User: The target is a stress protein from Sphingomonadaceae.

Target sequence: MMQKTGWMCAIPVMAALVALGTSPAQATEMKGKFIHHVYFWLKHPNNIQDREKLVTGLKTLASIKTIRAHHIGKPAATDRPVIDRSYSISWMLVFDNKADQDAYQVDPVHLAFVEKVSPVWDRVIVYDSEAID

Starting minibinder: MNLDKFSEESQKAIREAAKILDEIVEENPNLSPSELIDILAEKLKDKGPTQAWIAIVYGAYDLVGDDEEEFMEIIRKLGKDNPQLLV

Modelled complex:
Amino acid sequence: MMQKTGWMCAIPVMAALVALGTSPAQATEMKGKFIHHVYFWLKHPNNIQDREKLVTGLKTLASIKTIRAHHIGKPAATDRPVIDRSYSISWMLVFDNKADQDAYQVDPVHLAFVEKVSPVWDRVIVYDSEAID
Amino acid sequence: MNLDKFSEESQKAIREAAKILDEIVEENPNLSPSELIDILAEKLKDKGPTQAWIAIVYGAYDLVGDDEEEFMEIIRKLGKDNPQLLV
């Protein structure tokens, strides 16, 4: 009867769950992945409506099923000489391969995003990279 | 084909490009798909660049269908003239 109390179950469950749930994280290698990384310069960098239009538009792209991960960013508060903080918004995508990125470029969701949102940006730089392995 | 996500200008450009492409194919039975799309792109020069690009993508898909390698070769070739759109 006493072994059925929540006290005995709480001790083993709490210790096991805490120990297992707090195992040190290991960095996950994106082996074989293709990274598509876009830096946008807005025509009007201080226009919050234009910035919000870009960010909202980028969020609609995240529904495209071949995207494995994404990140929408802004220049971090870092200032080493090698850091370029001049962009307005960054957009990073992970795909399984180059073909999935090619398909993304012509996906109707992406085409509609470009039509609606491209008037807000002035300049774009893209870094596409393949996993070395 | 659901075009509702595009502006009315782009929907019109897609439909117009389909008609123009049919005429190009009829008039040029021996040209490659890439050459036919080059002619389409020239005929769409008076459109806004975004509307023309969307219309070309749909035109290329109509022309080469599910030959993904040929489709993407055409898209990459023409996309170099519109770098701000291949984001």

Reply: The structures and binding effects described here are plausible, but all are computed, not measured.

User: The first trial is L85K, in the binder's tail, where Leu85 rests against the target's Val114. What happens?

Reply: The edit is predicted to stabilize the complex, and this design becomes the current lead. Lys85 only grazes the target's Gln105, His110 and Val114, so the contacts do not explain the gain.

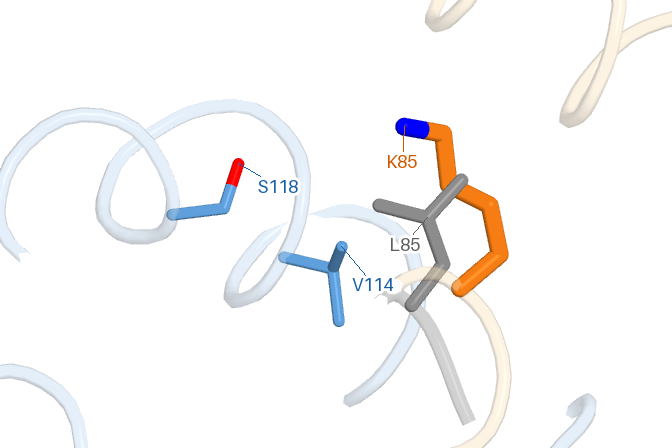
L85K near target Val114 and Ser118, with the old side chain gray, the new one orange and target residues blue. These views use one predicted model apiece and draw its polar contacts as dashes; the description keeps to bonds found in a majority of the models.

User: What about Y58F+D62K, in binder helix 3? Tyr58 brushes the target's Pro108 and Leu111, while Asp62 has no lasting contact.

Reply: The pair is predicted to destabilize the complex and is dropped. Phe58 settles against target Pro108, and Lys62 finds no regular partner. Either the missing hydroxyl or the charge reversal could be responsible.

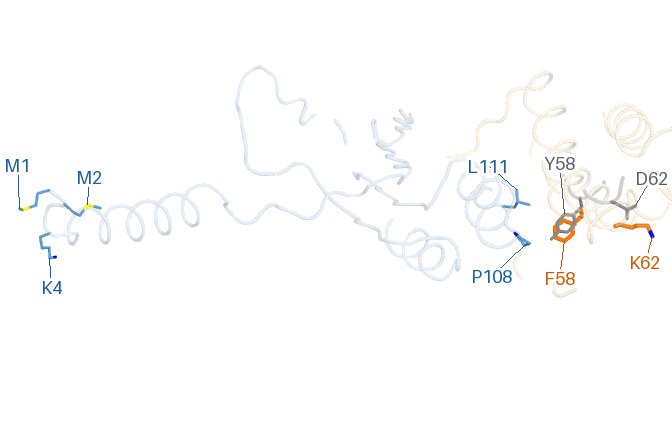
Y58F+D62K, with target residues including Pro108 and Leu111.

User: And G59V+D62L, in the same helix? Neither original residue keeps in contact with the target.

Reply: Strong destabilization is predicted, so the current lead stays. The binder can no longer be placed reliably on the target. Perhaps the added hydrophobic bulk disturbs its own fold.

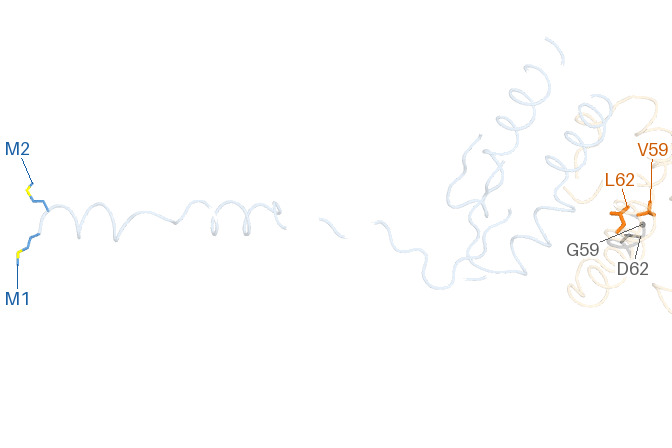
G59V+D62L, with the target's Met1 and Met2.

User: How does T50I+M72F fare? Thr50, in binder helix 3, touches target Glu115, and Met72, in helix 4, touches target Asp102.

Reply: Together they are predicted to stabilize the complex, and both join L85K in the current lead. Ile50 contacts the target's Val114 and Glu115, while Phe72 covers its Asp102, Ala103 and Val106. Binder Gln51 also gains a hydrogen bond to target Glu115, and binder Ile54 reaches target Leu111. Covering the two valines with nonpolar side chains probably helps, though neither edit can be credited alone.

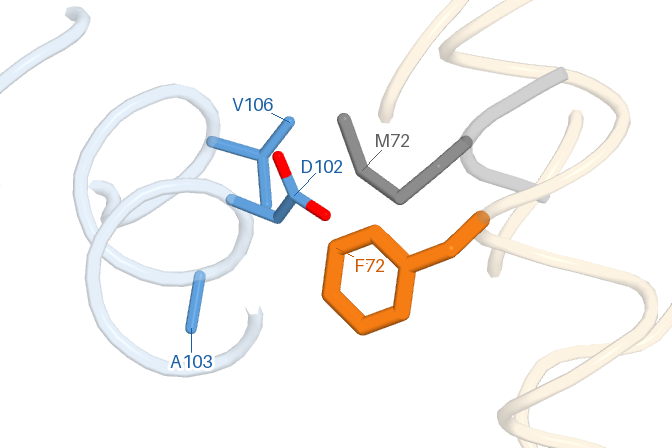
M72F, with target Asp102, Ala103 and Val106.

User: What does M1F do? Met1 begins the binder's opening loop and has no persistent target contact.

Reply: It is predicted to destabilize the complex and is not kept. Phe1 does not engage the target either, yet binder Phe6, Gln51 and Ile75 lose their respective interactions with target Pro108, Glu115 and Val106. The effect may be indirect.

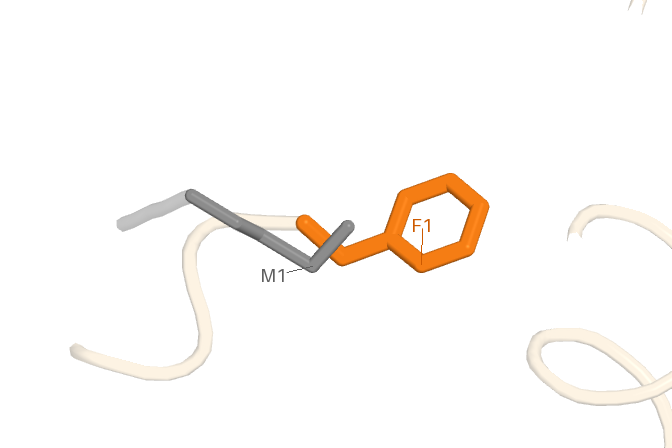
M1F, with no target residue close enough to draw.

User: In binder helix 4, Ile75 lies against the target's Val106. What comes of I75V?

Reply: The prediction is a destabilized complex, so Ile75 stays. Val75 still meets Val106, but with one carbon fewer it probably fills the space less well.

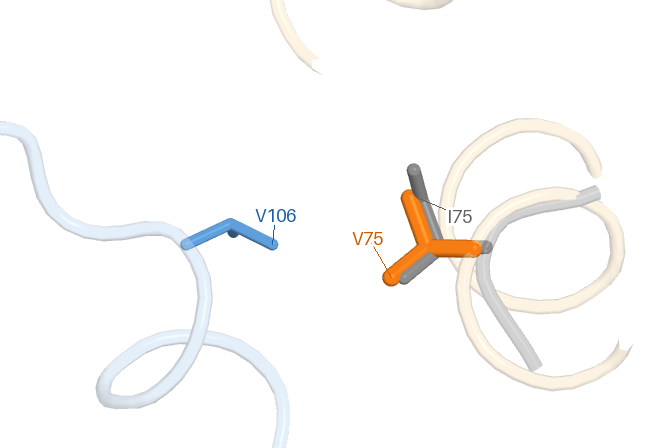
I75V beside target Val106.

User: What about S10D+L86E? Ser10, in binder helix 1, hydrogen-bonds to target Glu115, and Leu86, in the tail, skims target Val124 and Val126.

Reply: These edits are predicted to destabilize the complex greatly and are discarded. No dependable bound arrangement emerges. Asp10 may repel Glu115, and Glu86 would bring a charge near two valines, but their effects cannot be separated.

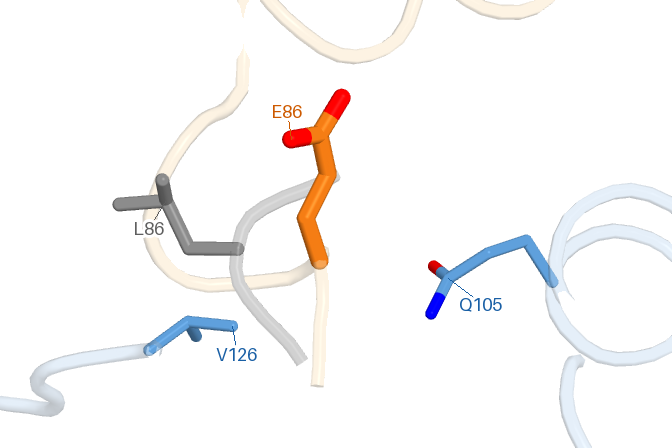
L86E, with target Gln105 and Val126.

User: And K5R+F6W, in the binder's opening loop? Lys5 touches the target's Pro108, Val109 and Ala112, and Phe6 touches its Pro108, Leu111 and Ala112.

Reply: The current lead holds, as the pair is predicted to destabilize the complex sharply. Arg5 retains only Pro108, while Trp6 keeps the same partners. Binder Val57 loses target Leu111, and binder Ile75 loses target Val106. The bulkier side chains may push the surfaces apart.

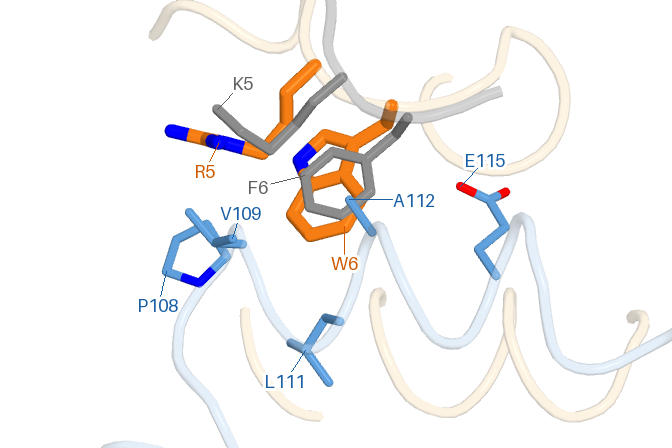
K5R+F6W, with target Pro108, Val109, Leu111, Ala112 and Glu115.

User: What if that same Phe6, on target Pro108, Leu111 and Ala112, is edited alone, as F6L?

Reply: Leucine is predicted to destabilize the complex, so Phe6 remains. Leu6 holds Leu111 and Ala112 but misses Pro108. Binder Lys5, Ile50 and Val57 also lose contacts, although Leu86 picks up target Gln105. A phenyl ring seems to span this nonpolar patch better.

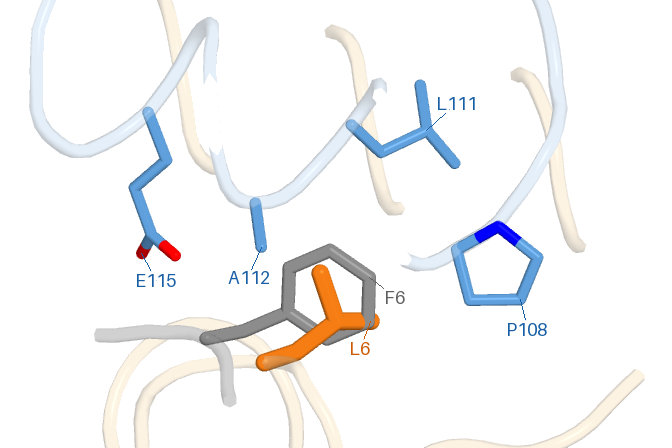
F6L, with target Pro108, Leu111, Ala112 and Glu115.

User: How about I54V+V57W, in binder helix 3? Ile54 meets the target's Leu111 and Glu115, and Val57 meets its Val106 and Leu111.

Reply: This combination is predicted to destabilize the complex and is set aside. Both positions keep their partners, Trp57 adds target Pro108, and some contacts form elsewhere. However, binder Lys5 and Phe6 both lose Pro108, suggesting that the large ring may compete with the opening loop.

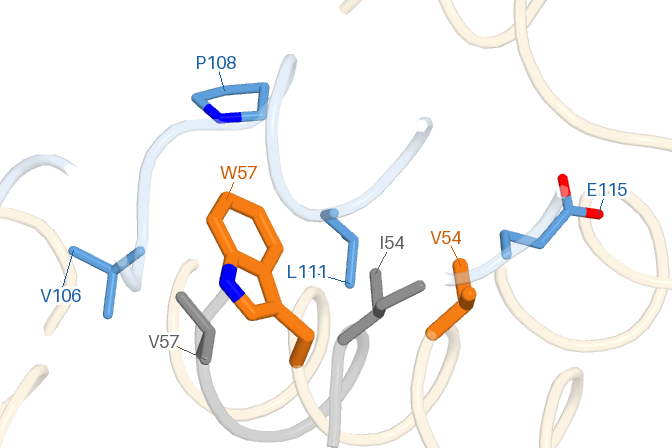
I54V+V57W, with target Val106, Pro108, Leu111 and Glu115.

User: What does I54P do at that same spot against target Leu111 and Glu115?

Reply: A large destabilization is predicted, and Ile54 is retained. Pro54 has no sustained target contact, and the binder's opening loop loses some packing. Proline lacks the backbone amide hydrogen that a helix relies on, so it probably distorts helix 3.

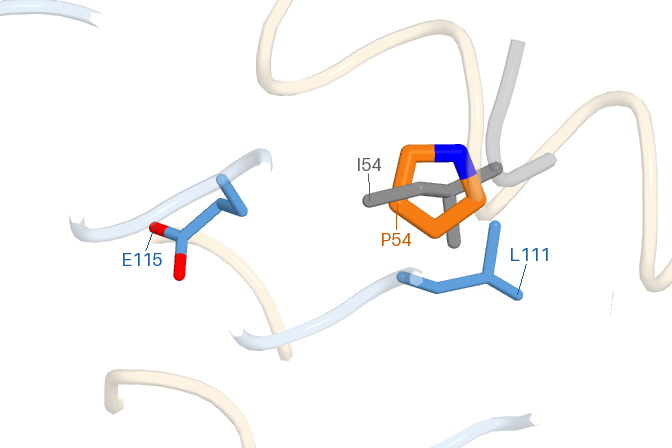
I54P, with target Leu111 and Glu115.

User: And F6L+I54H? Binder Phe6 sits on target Pro108, Leu111 and Ala112, and Ile54 on target Leu111 and Glu115.

Reply: They are predicted to destabilize the complex severely, and neither is kept. Leu6 again misses Pro108, while His54 keeps its partners and hydrogen-bonds to the Leu111 backbone. Since F6L alone does less harm, histidine likely adds a cost, perhaps from burying a polar ring.

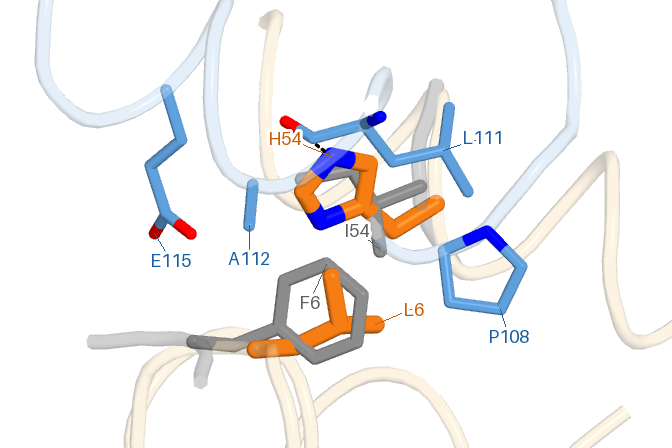
F6L+I54H, with target Pro108, Leu111, Ala112 and Glu115.

User: What follows from I75G, where binder helix 4 meets target Val106?

Reply: Glycine is predicted to destabilize the complex strongly, leaving the current lead unchanged. Gly75 hardly reaches Val106, and binder Lys5, Phe6 and Ile50 shed contacts. The trend from isoleucine through valine to glycine suggests that bulk matters here, and glycine may also loosen the helix.

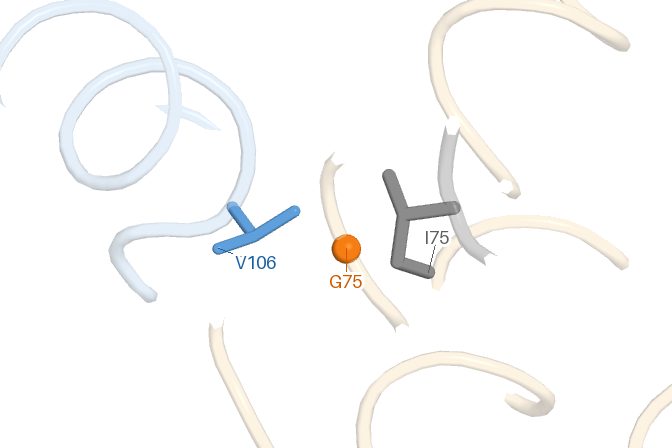
I75G beside target Val106.

User: What about V87I, at the tip of the binder's tail? Val87 touches the target's Trp121 and Val124, and its backbone hydrogen-bonds to target His36, Gln105 and His110.

Reply: This edit is predicted to stabilize the complex and enters the current lead. Ile87 nestles against the target's Phe40, Val114 and Trp121, keeping the bonds to His36 and Gln105. The extra carbon probably fills this hydrophobic pocket better, even though the His110 and Val124 contacts go and binder Ile54 loses target Leu111.

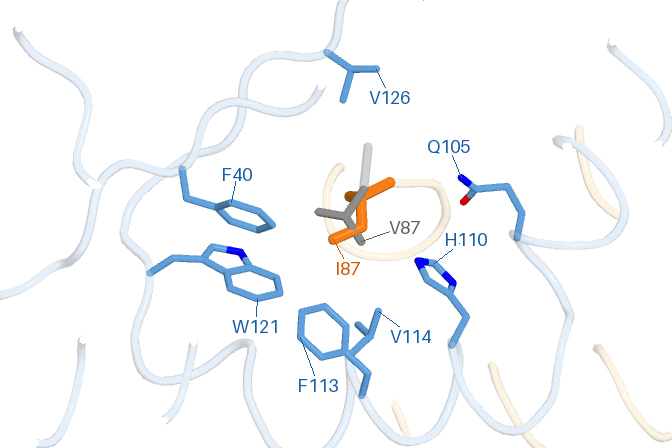
V87I, with target residues including Phe40, Gln105, Val114 and Trp121.

User: How does F72K+I75V turn out, in binder helix 4? Phe72 lies on target Asp102 and Val106, and Ile75 also touches Val106.

Reply: The complex is predicted to be heavily destabilized, so both edits are dropped. Val75 still contacts Val106, but Lys72 only brushes target Ala99, and binder Arg76 loses its salt bridge to target Asp102. I75V alone costs less on an earlier lead, which suggests that losing the ring adds to the harm.

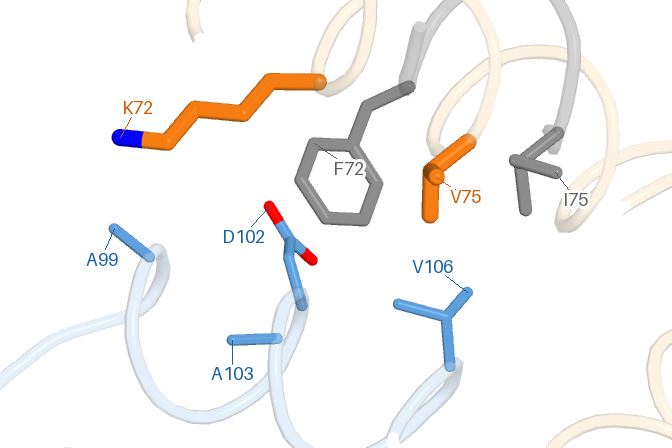
F72K+I75V, with target Ala99, Asp102, Ala103 and Val106.

User: What does M1F do now that the binder carries Ile87? Its Met1 still has no regular target partner.

Reply: Here it is predicted to destabilize the complex greatly and is not adopted. Phe1 again makes no lasting contact, and binder Lys5 loses target Ala112. The contacts do not explain so large an effect.

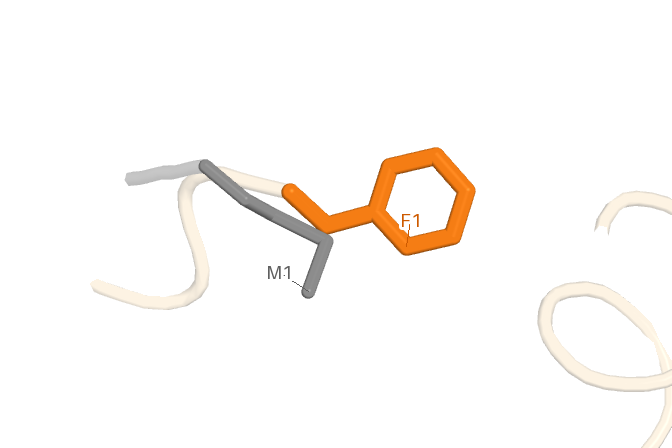
M1F, with no target residue near enough to show.

User: Which design comes out best, and what does this target want from a binder?

Reply: The best carries T50I+M72F+L85K+V87I, which together are predicted to stabilize the complex greatly relative to the start.

Its sequence: MNLDKFSEESQKAIREAAKILDEIVEENPNLSPSELIDILAEKLKDKGPIQAWIAIVYGAYDLVGDDEEEFFEIIRKLGKDNPQKLI

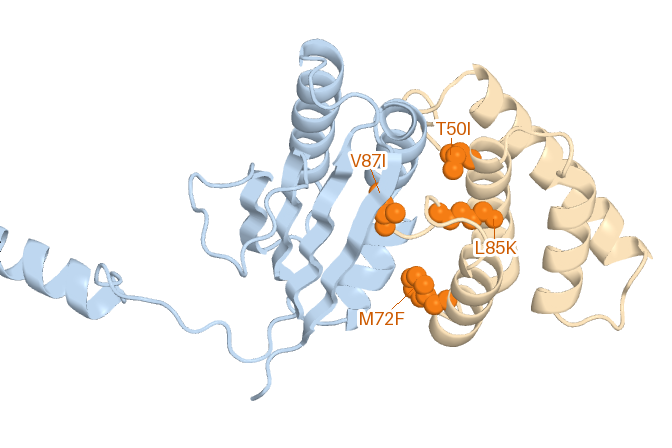
The whole final complex, with the target pale blue, the binder pale orange and side chains that differ from the start as orange spheres.

The predictions favor closely fitted nonpolar cover over the target's helical surface at Val106, Pro108, Leu111, Ala112 and Val114. On the binder, that means phenylalanine at 6 and 72, and branched aliphatic side chains at 50, 57 and 75, supported by Lys5 and Ile54. In the tail, they favor lysine at 85 and isoleucine at 87, the latter reaching target Phe40 and Trp121.

Polar contacts frame this packing. Binder Ser7, Ser10 and Gln51 hydrogen-bond to target Glu115, binder Arg76 pairs with target Asp102, and the Ile87 backbone bonds to target His36 and Gln105.

The predictions disfavor shrinking binder residues 6 or 75, proline at 54 and phenylalanine at 1. Combined edits also caution, less conclusively, against tryptophan at 6 or 57, histidine at 54, lysine at 72, acidic residues at 10 and 86, and hydrophobic replacements at 59 and 62.